The target is the FtsK gamma domain protein from Eikenella corrodens.

Target sequence: MSVKEQTKQAALEFIRLPENHSGITISKLQRALRIGYAEAASILDELEDEGVVSCTDIDFRRHLITKEAT

Starting nanobody, numbered sequentially along the chain: QVQLVESGGGLVQAGGSLRLSCAASGRTSSINAMGWFRQAQGKEREFVATIYWFGDITYYTNSVKGRFTISRDDATNTVYLQMNSLKPEDTAIYYCAAESDGVTGYVDAASAYSYWGQGTQVTVSS

Folding the sequences together gives this model.
Amino acid sequence: MSVKEQTKQAALEFIRLPENHSGITISKLQRALRIGYAEAASILDELEDEGVVSCTDIDFRRHLITKEAT
Amino acid sequence: QVQLVESGGGLVQAGGSLRLSCAASGRTSSINAMGWFRQAQGKEREFVATIYWFGDITYYTNSVKGRFTISRDDATNTVYLQMNSLKPEDTAIYYCAAESDGVTGYVDAASAYSYWGQGTQVTVSS
């Protein structure tokens, strides 16, 4: 697994923590992973494309898209 | 299809320790996280701890931080909950849970977990 893929996995693991129930911003992810702004933004864009997080809301937050067990 | 089997529950005095085990079998390659929930009599099931399958990333509910430790053995697909400094309020049925592919949610939400064990009773006497 590449460094880029490891960082994206770490981002998803962070986003799913209860402290992020109110949503995630680029800066919150940037600080949590100690990565650059552009990298954090790119990861969130990829997760949105995959249906994992929402687009940005009016407060510039993205929310985890939850899918329940059947 | 994943089956979870808990063990290690029992009766212990306050201040004592127990270690719970949860062995996963079946199609375990799809598991992303495993964790523990508990349910005391007359209460809703509550989150205790979770561990991500890929590493040492763990999360604990506040009431158990510093006392409980979740760990995993990759070779046996087994998760452990080491419970130290036990208190009477830790008395509950402890359930092992596993998350699989296609389910997304916060790690403290029971709805994020696809598979559940049958539970093991932990009783802490004062």
């Amino acid at each position: 697994m590449s460094v880029k893929e490891q960082t994206k996995q770490a981002a998803l693991e962070f986003i799913r923590l209860p402290e992020n129930h109110s949503g995630i911003t680029i800066s919150k992810l940037q600080r949590a992973l100690r990565i650059g702004y552009a990298e954090a933004a790119s990861i969130l864009d990829e997760l949105e494309d995959e249906g994992v997080v929402s687009c940005t809301d009016i407060d510039f937050r993205r929310h985890l898209i939850t899918k329940e067990a059947t | 299809q994943v089956q979870l089997v808990e063990s290690g529950g029992g009766l212990v005095q306050a201040g004592g320790s127990l270690r719970l085990s949860c062995a996963a079998s079946g199609r375990t390659s799809s598991i992303n996280a495993m964790g523990w929930f508990r349910q005391a009599q007359g209460k809703e099931r509550e989150f205790v701890a979770t561990i991500y399958w890929f590493g040492d990333i763990t999360y604990y509910t506040n009431s158990v931080k510093g006392r409980f430790t979740i760990s995993r053995d990759d070779a046996t697909n087994t998760v452990y909950l080491q419970m130290n400094s036990l208190k009477p309020e830790d008395t509950a049925i402890y359930y092992c849970a596993a998350e699989s592919d296609g389910v997304t949610g916060y790690v403290d939400a029971a709805s994020a977990y696809s598979y559940w064990g049958q539970g093991t009773q932990v009783t802490v006497s004062s």

All structures and binding outcomes here are predicted, not measured.

What happens when the nanobody has phenylalanine in place of Tyr52, aspartate in place of Gly105 and lysine in place of Tyr106?

Prediction: The variant comes out far behind, with no reliable binding pose. In CDR3, Tyr106 normally lies against target Arg16, Asn20, His21, Leu64 and Thr66. Trading that ring for positive charge beside an arginine may hurt, though the other swaps could contribute.

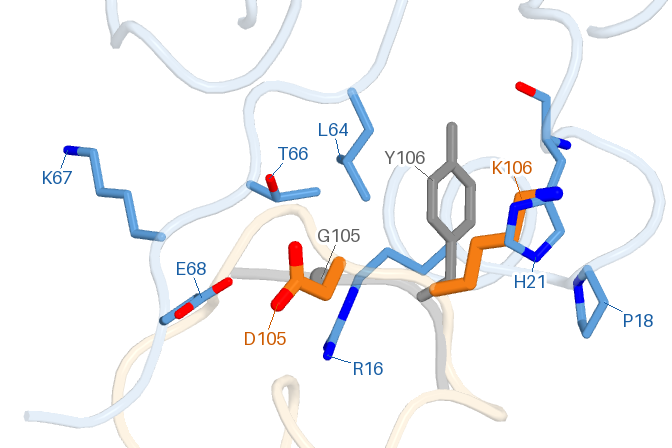
Lys106 and Asp105 overlaid on the earlier pose near target Arg16 and Leu64, with old side chains gray, new ones orange and target residues blue. These views use one predicted model apiece and draw its polar contacts as dashes; the discussion ignores those that don't recur across predictions.

How does CDR3 fare with tyrosine in place of Val103, phenylalanine in place of Thr104 and asparagine in place of Ser111?

Prediction: Modelled affinity is about the same, so the starting nanobody remains the working design. Position 104 loses its backbone hydrogen bond with target Lys67 and moves from target Leu64 to Leu12. New bonds from Tyr103 and Asn111 to the target backbone may compensate.

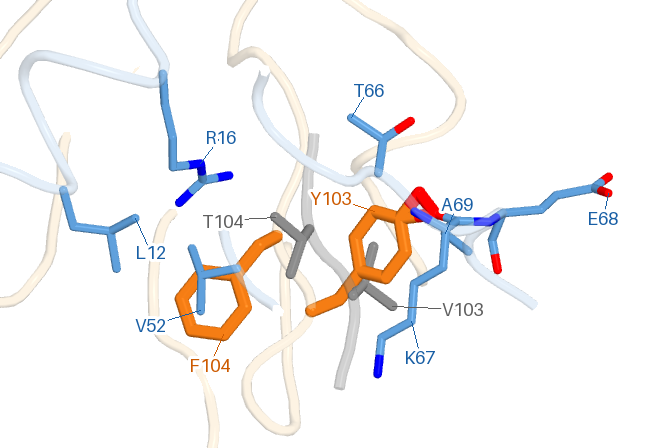
Phe104 and Tyr103 with target Leu12 and Lys67.

What about histidine in place of Tyr52, glutamate in place of Tyr106 and proline in place of Ala112?

Prediction: Computed affinity is far lower. No dependable complex emerges, but a small, charged glutamate probably cannot reproduce the broad packing of Tyr106.

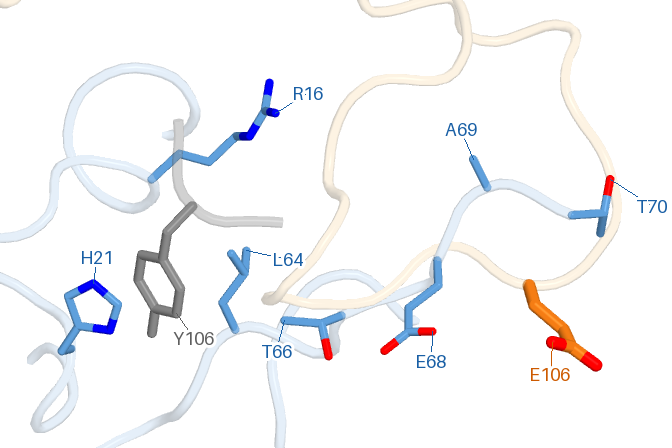
Glu106 overlaid on the earlier pose near target Arg16 and His21.

And tryptophan in place of Tyr52, with proline in place of Tyr106?

Prediction: This variant is predicted to bind far worse, and its placement is uncertain. Proline removes the aromatic ring and may distort CDR3, while tryptophan might crowd target Glu13, which Tyr52 contacts.

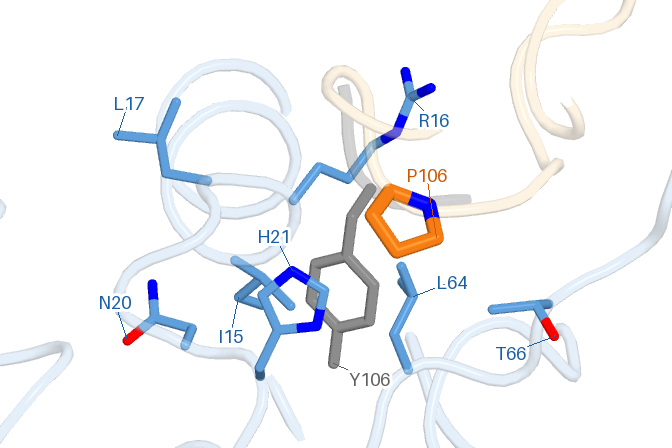
Pro106 overlaid on the earlier pose near target Asn20 and Leu64.

What follows from valine in place of Asp108 and leucine in place of Tyr113?

Prediction: The pair falls far behind, without a convincing pose. Asp108 touches target Pro18 and hydrogen-bonds to target His21, a bond valine's side chain cannot make. Tyr113 has no steady target contact but might support CDR3's shape.

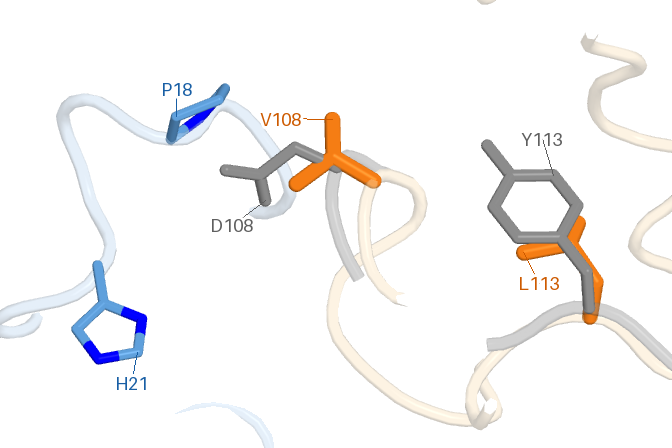
Val108 and Leu113 with target Pro18 and His21.

How do phenylalanine in place of Tyr106 and aspartate in place of Ala109 compare?

Prediction: The variant comes out ahead and becomes the working design. Phe106 keeps the same five packing partners while giving up a hydrogen bond to the backbone of target Asn20, suggesting that the ring matters more than the hydroxyl. Asp109 makes no lasting contact, but its contribution cannot be separated.

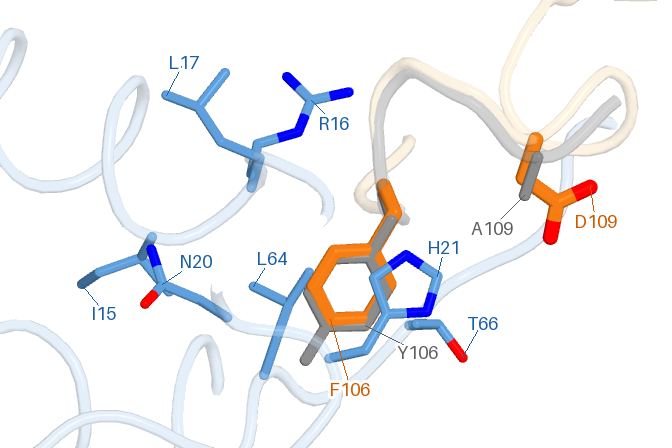
Phe106 and Asp109 with target Arg16, Asn20 and Leu64.

What comes of glycine in place of Tyr52, isoleucine in place of Asp101 and leucine in place of Gly105?

Prediction: Modelled affinity is higher, and all three swaps are kept. Leu105 retains the backbone bond to target Arg16 and adds packing against target Thr66, Lys67 and Glu68. In CDR2, removing the ring at 52 may let the loop settle closer, since the backbones of residues 54 to 56 now hydrogen-bond to target Glu13. Position 101 still lacks steady contact, and bonds to target His21 and Ala69 are lost.

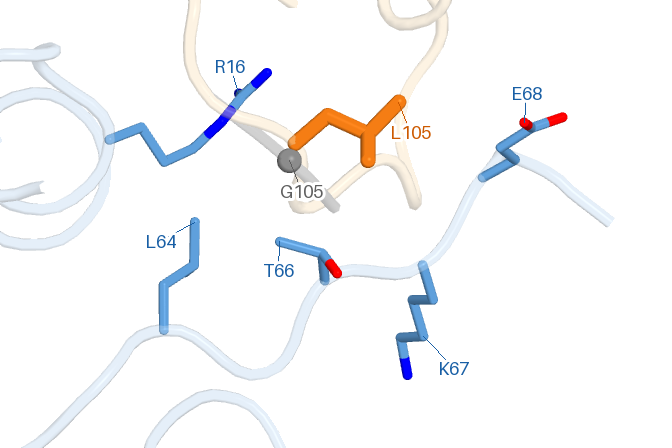
Leu105 with target Thr66, Lys67 and Glu68.

What if the working design takes glycine in place of Leu105 and tyrosine in place of Phe106?

Prediction: It is expected to bind far worse. The leucine's packing disappears, the ring loses target Leu17 and Asn20, and binder Thr104 loses a bond to the backbone of target Lys67. Leu105 and Phe106 appear valuable, though their shares are unresolved.

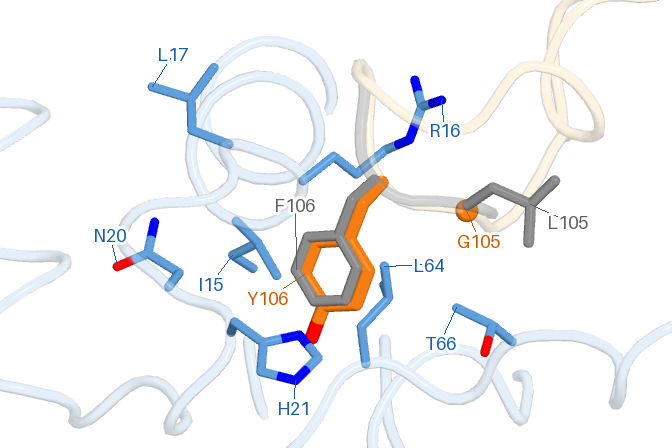
Tyr106 and Gly105 with target Arg16, Leu17 and Asn20.

How about asparagine in place of Gly52 and histidine in place of Ile57?

Prediction: The variant comes out roughly level and is not adopted. Asn52 hydrogen-bonds to target Glu13, and binder Phe54 shifts from target Met1 to Gln6 and Ala10. These gains may offset the loss of several backbone bonds to Glu13 and of Ile57's packing against target Glu13, Phe14 and Leu17.

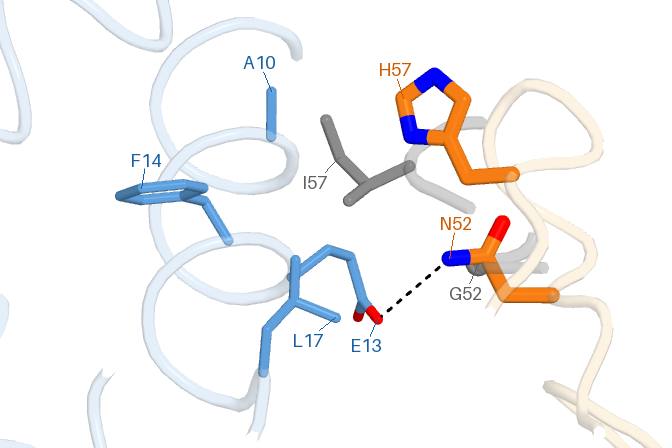
His57 and Asn52 with target Glu13, Phe14 and Leu17.

What is the effect of serine in place of Tyr59 and tryptophan in place of Gly102?

Prediction: Computed affinity is lower. Ser59 keeps target Leu17 and bonds to target Glu19, but no longer covers target Pro18. Trp102 reaches target Leu12, while two CDR2 bonds to target Glu13 disappear. The new contacts apparently do not repay the losses.

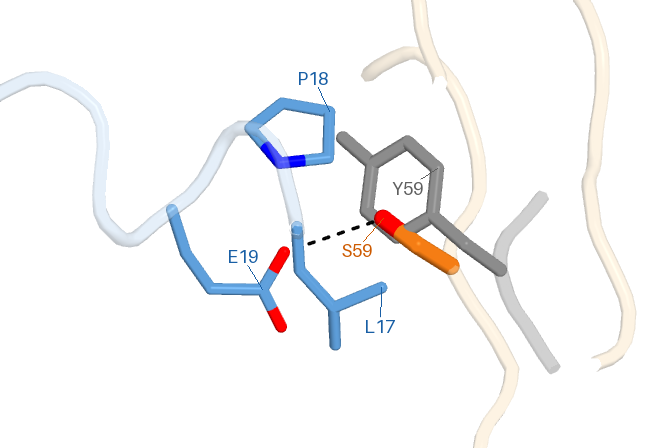
Ser59 with target Leu17, Pro18 and Glu19.

Where do leucine in place of Ser100 and arginine in place of Phe106 leave the design?

Prediction: It comes out far behind. Arg106 abandons the ring's site and touches only target Pro18, perhaps repelled by target Arg16. Leu100 finds no stable partner, and three CDR2 bonds to target Glu13 vanish.

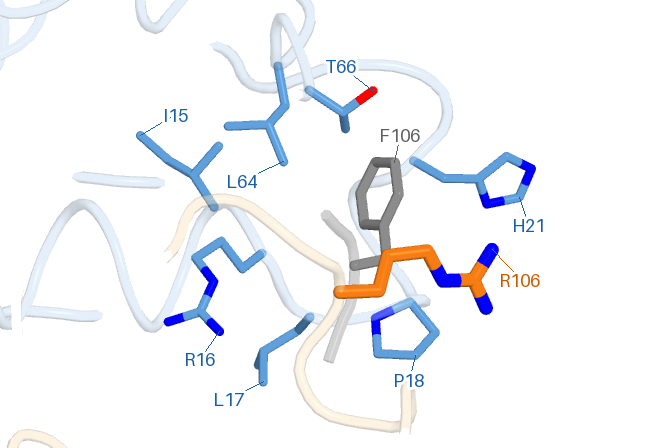
Arg106 with target Arg16 and Pro18.

What about arginine in place of Gly102 and lysine in place of Thr104?

Prediction: The variant is predicted to bind worse. Arg102 gains contacts with target Gln9 and Leu12 but brings positive charge close to target Arg16. Lys104 bonds to the backbone of target Gly51, giving up threonine's bonds to target Ile65 and Lys67. Repulsion, lost anchoring or both could be responsible.

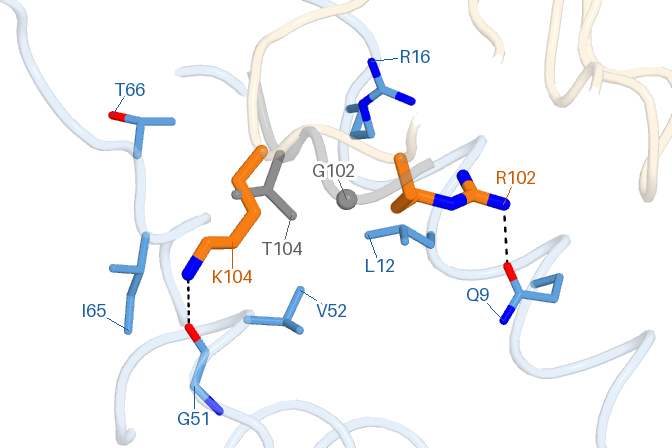
Lys104 and Arg102 with target Arg16, Gly51 and Ile65.

How does the design respond to glutamate in place of Val103, alanine in place of Phe106 and glutamine in place of Ala112?

Prediction: Expected affinity is far lower, and no trustworthy pose is found. Alanine is probably too small to fill the ring's site, although the neighbouring swaps may also cost something.

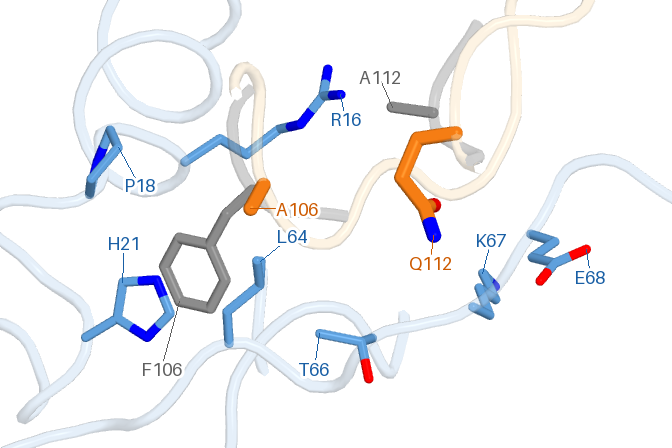
Ala106 and Gln112 overlaid on the earlier pose near target Arg16 and Leu64.

And with aspartate in place of Ile57 and tyrosine in place of Phe106?

Prediction: The variant lands far behind, with its binding mode unresolved. Aspartate would put charge against the hydrophobic target residues Phe14 and Leu17, plausibly a harsher change than the earlier histidine. The restored hydroxyl at 106 may add to the penalty.

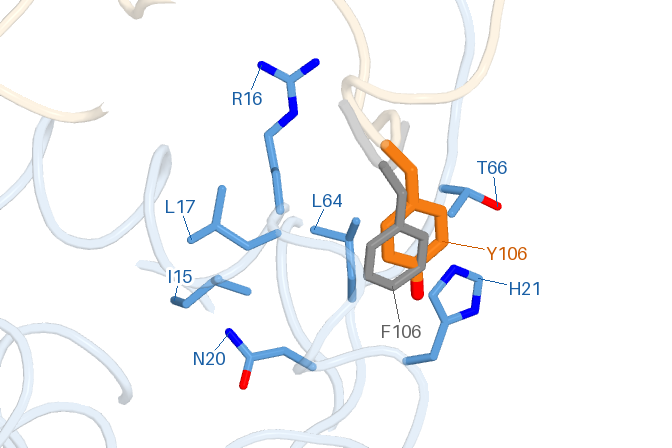
Tyr106 overlaid on the earlier pose near target Asn20 and His21.

What results from tyrosine in place of Gly55, tryptophan in place of Glu99 and alanine in place of Asp108?

Prediction: Binding is predicted to be far worse, with no reliable structure to inspect. Possible causes include losing Glu99's salt bridge with target Arg16, crowding CDR2 beside target Glu13 and reducing contact with target Pro18.

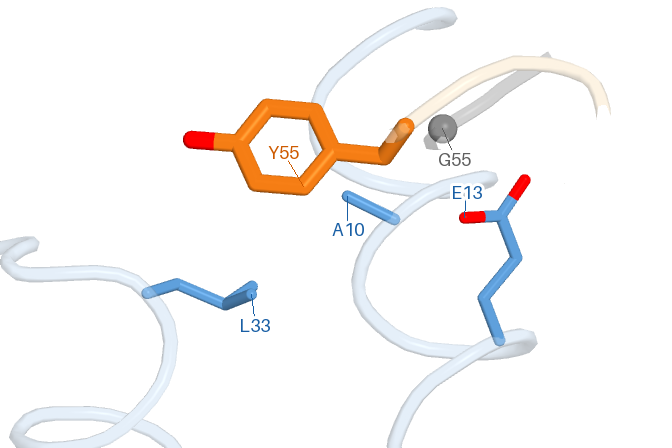
Tyr55 with target Ala10, Glu13 and Leu33.

What happens with alanine in place of Gly102 and aspartate in place of Ser114?

Prediction: This variant comes out ahead and becomes the working design. The contacts do not explain why: neither new residue steadily touches the target, and two bonds to target Glu13 and a contact with target Ala69 are lost.

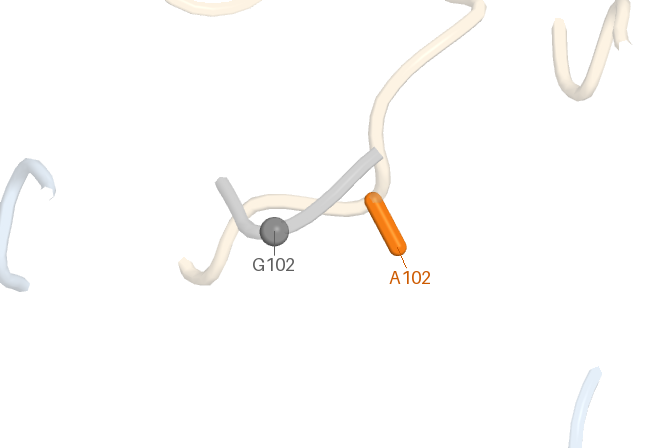
Ala102, with no target residue close enough to draw.

How do asparagine in place of Gly52, asparagine in place of Trp53 and tyrosine in place of Glu99 fare?

Prediction: Modelled affinity is far lower, and no credible pose emerges. Asn52 appears earlier in a variant that holds level, so suspicion falls on losing Glu99's salt bridge or replacing Trp53, whose backbone bonds to target Glu13.

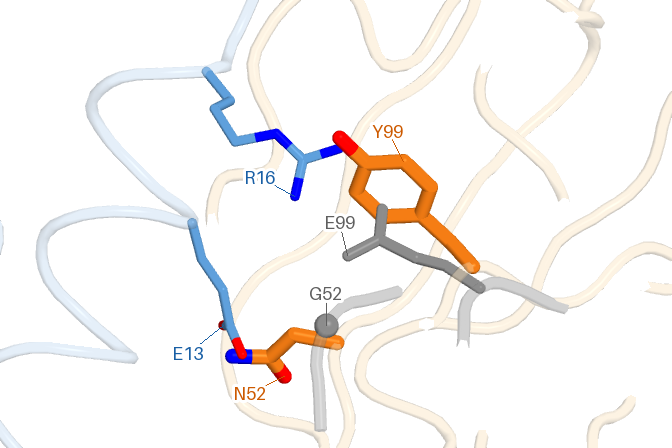
Tyr99 and Asn52 overlaid on the earlier pose near target Glu13 and Arg16.

The best design overall carries Gly52, Ile101, Ala102, Leu105, Phe106, Asp109 and Asp114, and is predicted to bind far better than the starting nanobody.

Final sequence: QVQLVESGGGLVQAGGSLRLSCAASGRTSSINAMGWFRQAQGKEREFVATIGWFGDITYYTNSVKGRFTISRDDATNTVYLQMNSLKPEDTAIYYCAAESIAVTLFVDDASAYDYWGQGTQVTVSS

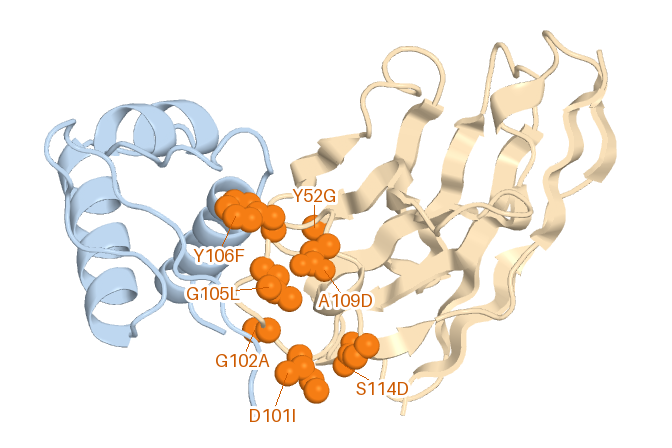
The final complex, with the target pale blue, the binder pale orange and side chains that differ from the start as orange spheres.

The predictions favor a CDR3 built around target Arg16, with an acidic Glu99 for the salt bridge and backbone hydrogen bonds from binder positions 103, 105 and 107. They favor phenylalanine at 106 against target Arg16, His21, Leu64 and Thr66, leucine at 105 for extra packing, threonine at 104 to bond with the target backbone, and Asp108 beside target Pro18. In CDR2, the preferred arrangement has a small residue at 52, backbone bonds to target Glu13, and hydrophobic or aromatic side chains at 54, 57 and 59, the last two covering target Phe14, Leu17 and Pro18.

Because the swaps always come in groups, these preferences are inferences. The predictions argue against charge, proline or alanine at binder position 106, negative charge at 57, replacing Glu99, and adding positive charge near target Arg16.